# Single substitutions in a minibinder against a STAS/SEC14 domain-containing protein

The target was a STAS/SEC14 domain-containing protein from Pseudomonadota, or possibly one domain of it. The site comprised several β-strands and their neighbouring loops and helices.

Target sequence: MPDLDREFLIAFSTYDDVLRARVIGVRSLESTVGYWEAIAKELALCRSGGLLLVDELQGEELSASEWKTLVANMLGRGLDGVRIAHVKPFALDQIDYCERSATAAGLVARVFREEAQARRWLAGPGG

Starting 65-residue minibinder: NNEEKGFRIKLKASPETRKEFAEILKEVVGLDVDPKTLDIYIEDLSPEIRKKVEEFWEEMKRRFQ

Folding the sequences together gives this model.
Amino acid sequence: MPDLDREFLIAFSTYDDVLRARVIGVRSLESTVGYWEAIAKELALCRSGGLLLVDELQGEELSASEWKTLVANMLGRGLDGVRIAHVKPFALDQIDYCERSATAAGLVARVFREEAQARRWLAGPGG
Amino acid sequence: NNEEKGFRIKLKASPETRKEFAEILKEVVGLDVDPKTLDIYIEDLSPEIRKKVEEFWEEMKRRFQ
């Protein structure tokens, strides 16, 4: 079954010790898991300490249940110690829940509306 | 973005969509790529290449709408 909600385009670049990823497509659990798999593979190659993710997927945010599934899927995939700045220009309603869920799972992750804010956080002290 | 280095694109899509993306990449950026792999790496992003990459990105956004 071909689904647009499984298709995505992702582009990677690096600066300093940060992997920058830009993703477009239609938001779903499947496309989101898929692009995180691509990110994990790229991080294994470049071994950056930071990730700047510009998430431009269209559509509704993942439900709380889908988010828990995503976080569980990401554990053990080489994200330990990586500072993750997730930029979501239009999805701020869930920012507190998303950050708390990721932190409870042991990830160092923050969600931002603007890329400039994310870049400042990644450039700051780690602790 | 002047400090960014490298540029790599990956796509998960049907063969037809991959062919379309490869054609747009050639038209907008001037790169010949194999649509089966569609794995593109550009070492340096000059201002001209960066502009073309942004045009490509905006065109792709429209196709996902």

All structures and effects on binding were computational predictions, not measurements. Each trial made one substitution in the parent, the best design up to that point, and was compared with it. The parent changed only where stated.

## Trial 1: glutamate 4 to tyrosine

Binder Glu4, in the N-terminal loop, touched target Ser13 and Tyr15 and formed salt bridges with Arg20 and Arg119. Tyrosine was predicted to be tolerated. It lay along target Phe12 to Thr14 and hydrogen-bonded to Thr14 and Glu42, perhaps offsetting the loss of the salt bridges and of binder Lys5's backbone bonds.

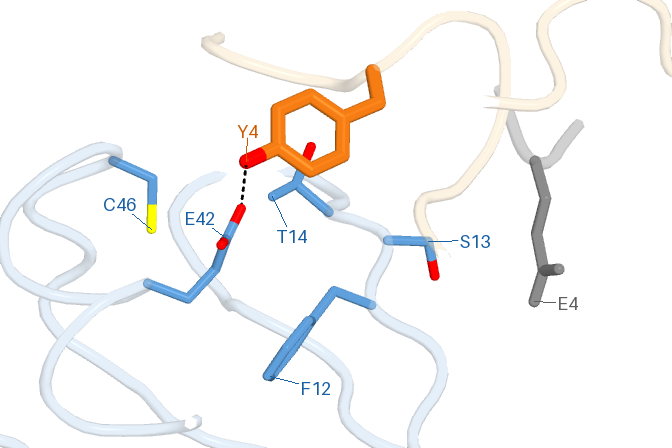
Glutamate 4 (gray) to tyrosine (orange) is shown with target Phe12, Ser13, Thr14 and Glu42 (blue), the parent being overlaid on the new pose. Each close-up shows one of several predicted models, with close polar atoms joined by dashes; the text counts only contacts that most of the models share.

## Trial 2: phenylalanine 64 to histidine

Phe64, in the binder's second helix, rested against target Glu7, Phe8, Ile24 and Gly25. The histidine variant performed comparably in silico. His64 made no stable target contact, suggesting that this packing was dispensable.

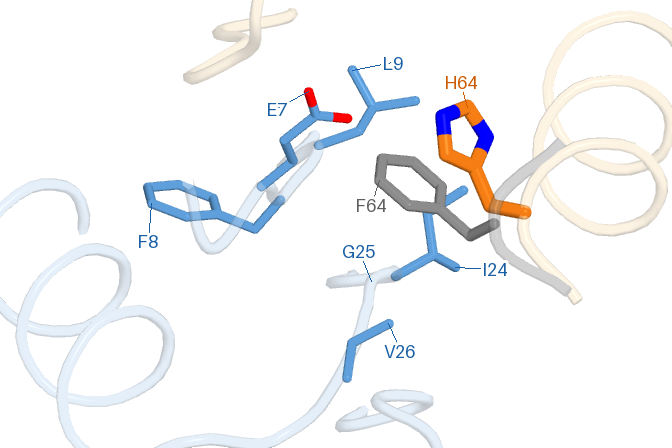
Phenylalanine 64 to histidine is shown with target Glu7, Phe8, Ile24 and Gly25.

## Trial 3: threonine 17 to arginine

Thr17, in the binder's first helix, only grazed target Glu7. Arginine was predicted to be advantageous and was carried forward. It formed a salt bridge with Glu7, probably because its long, positively charged side chain could reach the carboxylate.

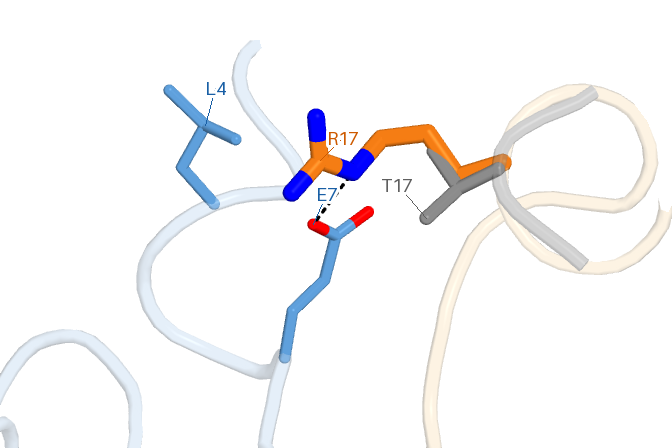
Threonine 17 to arginine is shown with target Leu4 and Glu7.

## Trial 4: asparagine 2 to serine

Binder Asn2, in the N-terminal loop, had marginal contact with target Tyr15 and Asp16. Serine left predicted binding essentially unchanged. It had no persistent partner, consistent with a peripheral position.

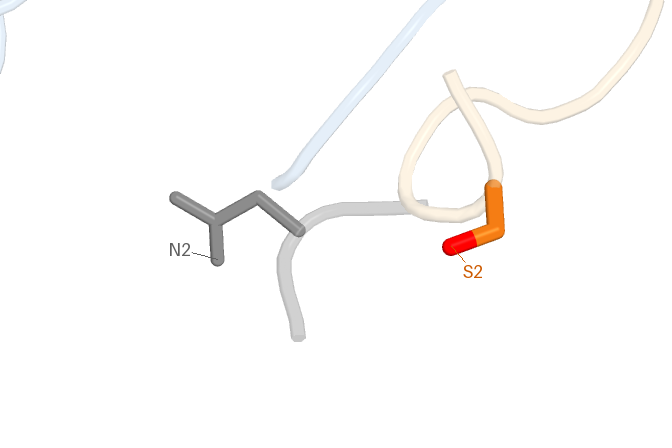
Asparagine 2 to serine is shown with the parent overlaid on the new pose and no target residue near enough to draw.

## Trial 5: lysine 12 to glutamate

Lys12, in the binder's first strand, lay against target Phe8 and paired with its backbone. Reversing the charge was predicted to be tolerated. Glu12 kept both interactions, which presumably depended little on charge, although binder Ser14 lost its hydrogen bond to target Glu7.

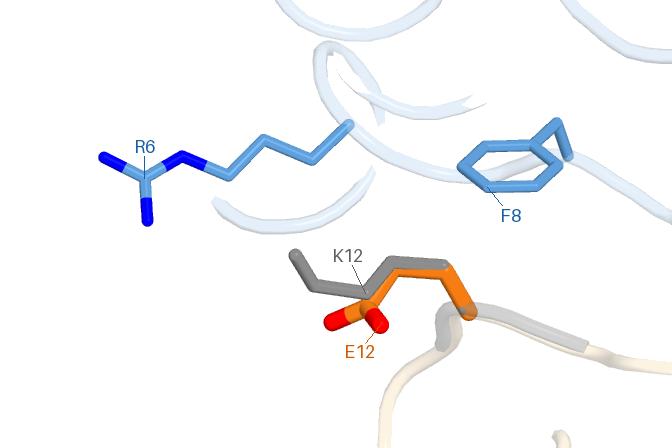
Lysine 12 to glutamate is shown with target Arg6 and Phe8.

## Trial 6: phenylalanine 7 to isoleucine

Binder Phe7, in the same strand, contacted target Ala11. The isoleucine variant outperformed the parent in silico and replaced it. Ile7 only brushed target Ala11, Phe12 and Ser13, and binder Lys5 lost its backbone pairing with target Thr14. Binder Glu4 no longer approached target Tyr15 or the like-charged Glu115. These contacts did not clearly explain the gain, though isoleucine's preference for strands may have contributed.

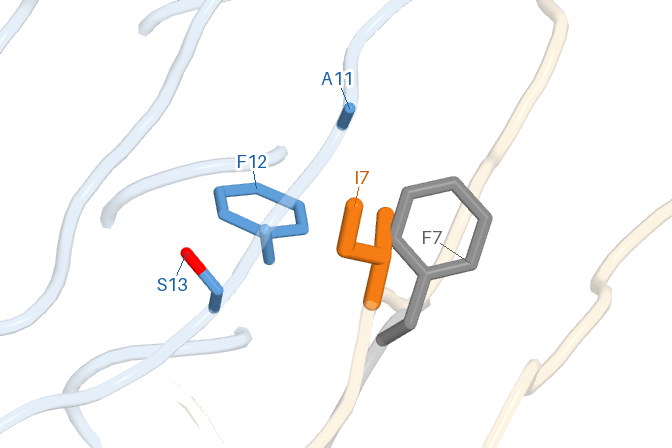
Phenylalanine 7 to isoleucine is shown with target Ala11, Phe12 and Ser13.

## Trial 7: isoleucine 9 to lysine

Ile9, midway along the binder strand, made hydrophobic contact with target Leu9. Lysine was predicted to be severely damaging. The variant could not be placed reliably on the target, so its contacts were unknown. A plausible cause was the cost of burying a charge beside Leu9.

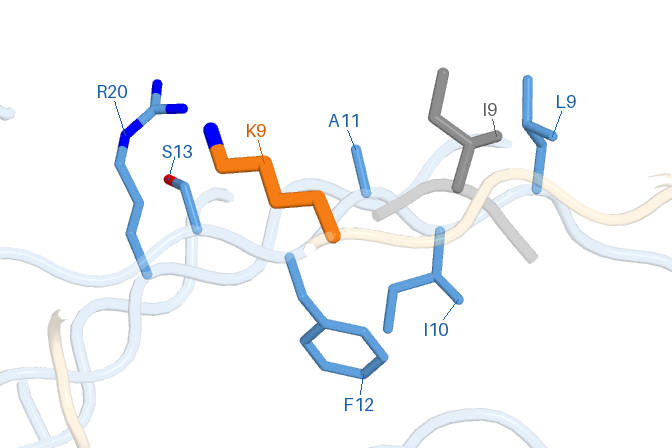
Isoleucine 9 to lysine is shown overlaid on the parent's pose, with target Leu9 to Ser13 and Arg20.

## Trial 8: arginine 17 to tyrosine

Binder Arg17 linked the first helix to target Glu7 through a salt bridge. With tyrosine, the design underperformed in silico. The ring touched target Pro2, Leu4 and Glu7, but this apparently could not replace the charge pair. The salt bridge from binder Lys61 to target Glu56 also disappeared.

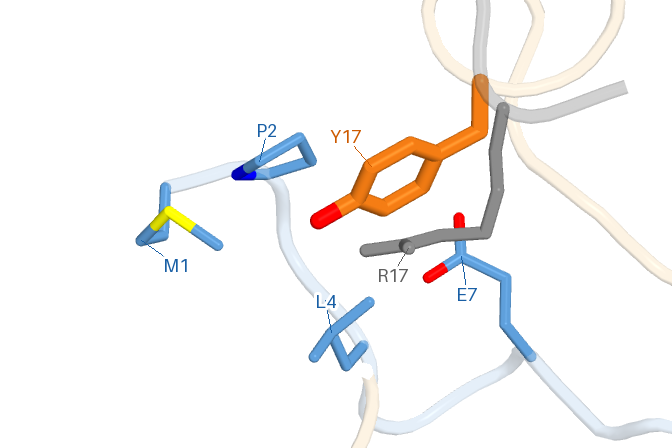
Arginine 17 to tyrosine is shown with target Met1, Pro2, Leu4 and Glu7.

## Trial 9: isoleucine 7 to lysine

Ile7, in the binder strand, lightly contacted target Ala11 to Ser13. The substitution was predicted to be damaging. Lys7 leaned on Ala11 but brought its positive charge near target Arg20, making repulsion a likely explanation.

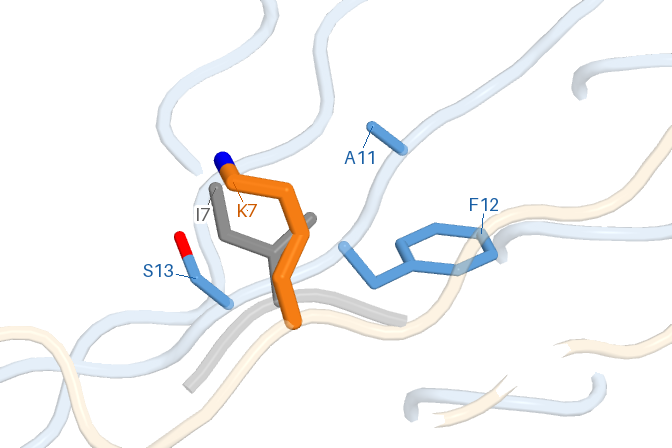
Isoleucine 7 to lysine is shown with target Ala11, Phe12 and Ser13.

## Trial 10: leucine 38 to phenylalanine

Leu38, in a binder loop, had no consistent contact with the target. Phenylalanine outperformed it in silico and was retained. The ring only just reached target Leu9, while binder Phe56 lost contact with that residue. The larger side chain may have improved packing behind the interface, but the contacts alone did not account for the result.

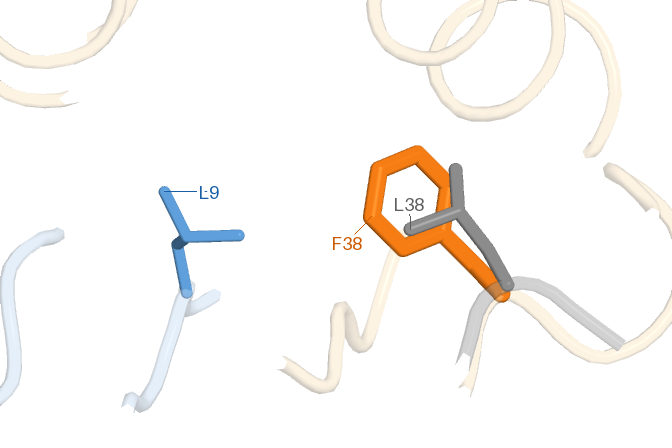
Leucine 38 to phenylalanine is shown with target Leu9.

## Trial 11: tryptophan 57 to phenylalanine

Trp57, in the binder's second helix, covered target Leu9 to Ala11 and Arg22 to Ile24 and hydrogen-bonded to Glu56. The smaller ring was predicted to be tolerated. Phe57 lost the hydrogen bond but still touched Leu9, Ala11, Arg22 and Ile24. Binder Ile7 and Phe56 gained contact with target Ala11 and Leu9, respectively, possibly compensating.

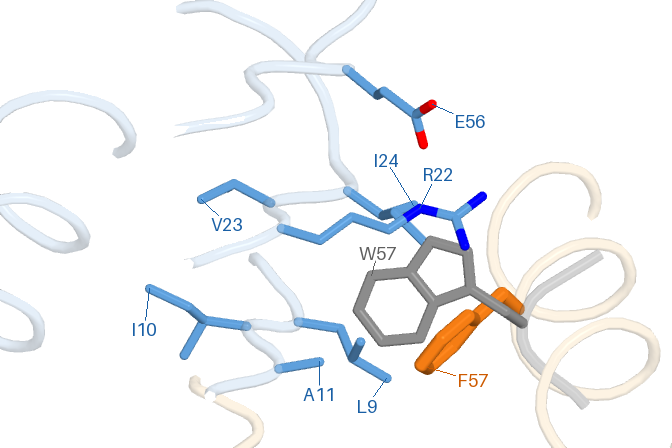
Tryptophan 57 to phenylalanine is shown with target Leu9, Ala11, Arg22, Ile24 and Glu56.

## Trial 12: phenylalanine 64 to tyrosine

In this parent, binder Phe64 contacted target Glu7 to Leu9, Ile24 and Gly25. Tyrosine roughly matched it in silico. It hydrogen-bonded to Glu7 and stayed against Ile24 and Gly25 but left Phe8 and Leu9, apparently an even exchange.

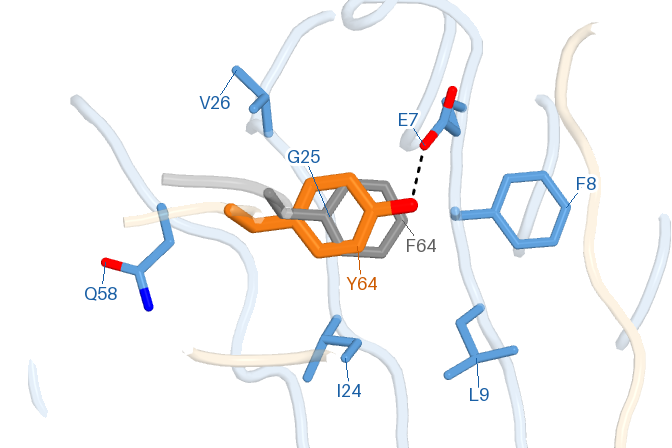
Phenylalanine 64 to tyrosine is shown with target Glu7 to Leu9, Ile24 and Gly25.

## Trial 13: glutamate 54 to aspartate

Glu54, in the binder's second helix, formed a salt bridge with target Arg22. Shortening the side chain was predicted to be tolerated. Asp54 scarcely reached Arg22, implying that this charge pair contributed little.

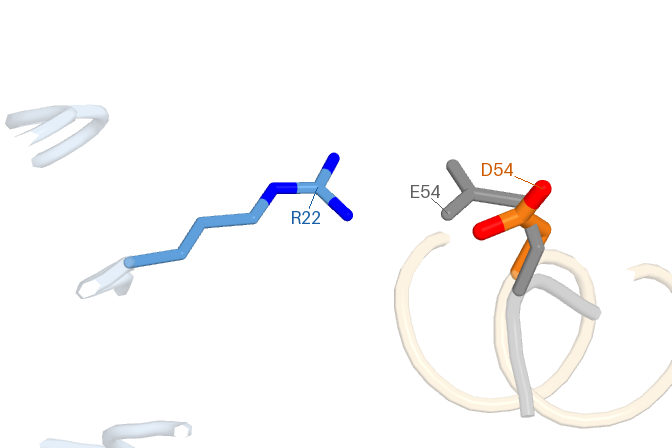
Glutamate 54 to aspartate is shown with target Arg22.

## Trial 14: glutamate 4 to glycine

By this stage, binder loop residue Glu4 contacted only target Ser13, to which it hydrogen-bonded. Removing the side chain was neutral in silico. Gly4 formed a backbone hydrogen bond with target Thr14. Together with the tyrosine result, this suggested that no particular side chain was needed here.

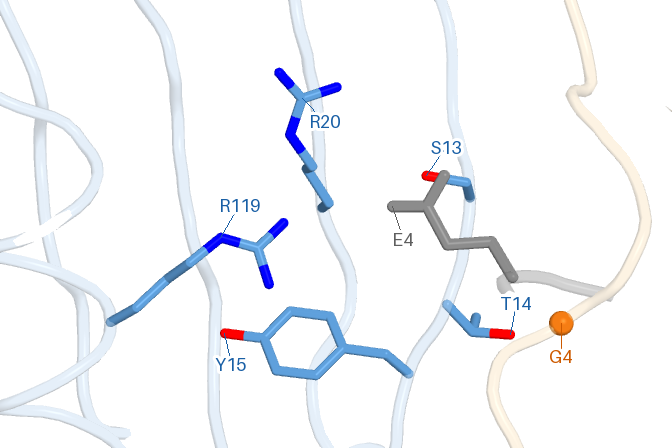
Glutamate 4 to glycine is shown with target Ser13 to Tyr15, Arg20 and Arg119.

## Trial 15: isoleucine 7 to leucine

Binder Ile7 skimmed target Ala11 to Ser13 from the adjacent strand. Its isomer leucine was predicted to be tolerated. Leu7 settled against Ala11, and binder Lys5 regained backbone pairing with target Thr14. Aliphatic character therefore seemed more important than isoleucine's particular shape or strand preference.

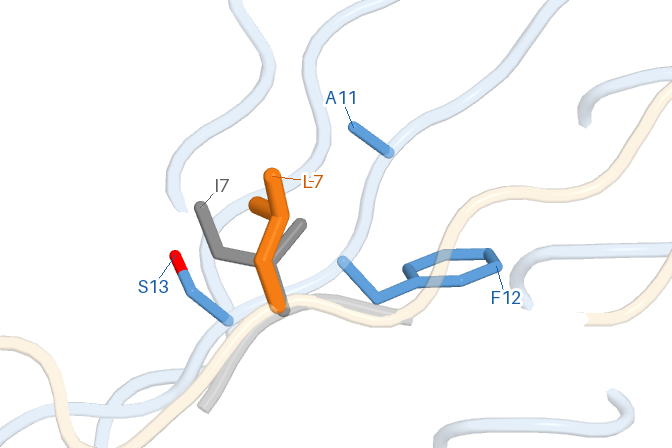
Isoleucine 7 to leucine is shown with target Ala11, Phe12 and Ser13.

## Trial 16: lysine 61 to histidine

Lys61, in the binder's second helix, lay on target Ile24 and formed a salt bridge with Glu56, close to the like-charged Arg22. Histidine made no appreciable difference to predicted binding. It kept the Ile24 contact and hydrogen-bonded to target Glu56 and Gln58, which, with less repulsion, may have balanced the lost salt bridge.

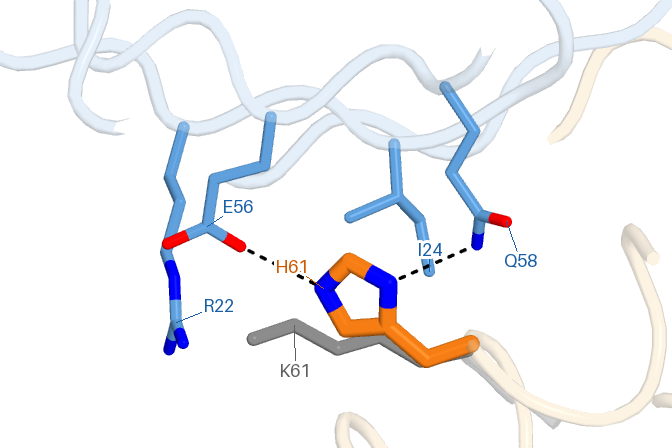
Lysine 61 to histidine is shown with target Arg22, Ile24, Glu56 and Gln58.

## Trial 17: lysine 61 to methionine

Binder Lys61, with its contacts to target Ile24 and Glu56, was replaced by a nonpolar residue of similar length. The variant was on a par with the parent in silico. Met61 touched Ile24 and made a backbone-mediated hydrogen bond to target Gln58. Every residue tried here covered Ile24, which may have mattered more than charge.

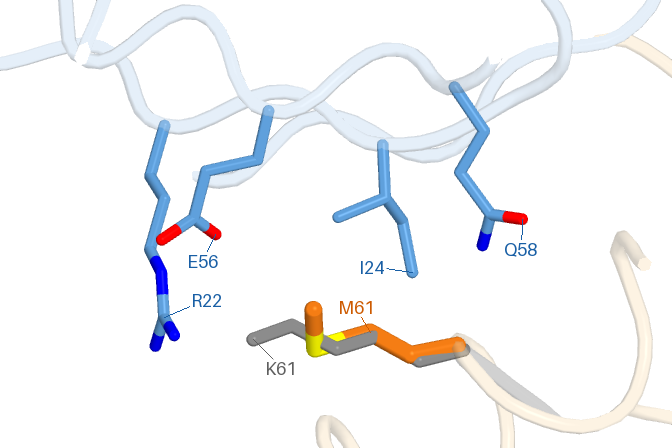
Lysine 61 to methionine is shown with target Arg22, Ile24, Glu56 and Gln58.

## Final design and target preferences

The best design arose in trial 10 and combined threonine 17 to arginine, phenylalanine 7 to isoleucine and leucine 38 to phenylalanine. It greatly outperformed the starting design in silico, and its interface was modelled with confidence.

Final sequence: NNEEKGIRIKLKASPERRKEFAEILKEVVGLDVDPKTFDIYIEDLSPEIRKKVEEFWEEMKRRFQ

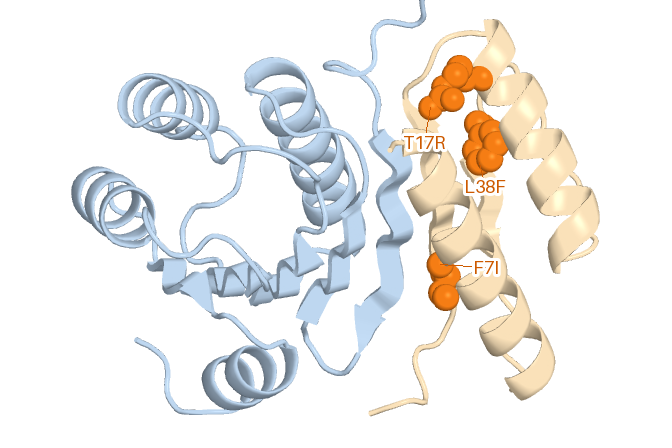
The final complex is shown with the target in pale blue, the binder in pale orange, and binder Ile7, Arg17 and Phe38 as orange spheres.

The predictions favored a binder strand whose residues 8, 10 and 12 paired with the backbone of target Phe12, Ile10 and Phe8. They also favored a nonpolar cluster around target Leu9, supplied by binder Ile9, Leu11, Met60 and an aromatic residue at 57, with phenylalanine preferred to leucine at 38. Binder position 17 did best with arginine facing target Glu7, and position 7 with isoleucine or leucine. Binder Arg8 and Lys10 formed salt bridges with target Glu42 but, like Leu11 and Met60, were never varied.

Binder positions 2, 4, 12, 54, 61 and 64 accepted the substitutions tried, even when contacts were lost. The predictions argued against exchanging the position 17 salt bridge for aromatic packing, against placing a positive charge at 7 near target Arg20 and, most strongly, against introducing lysine at 9 beside target Leu9.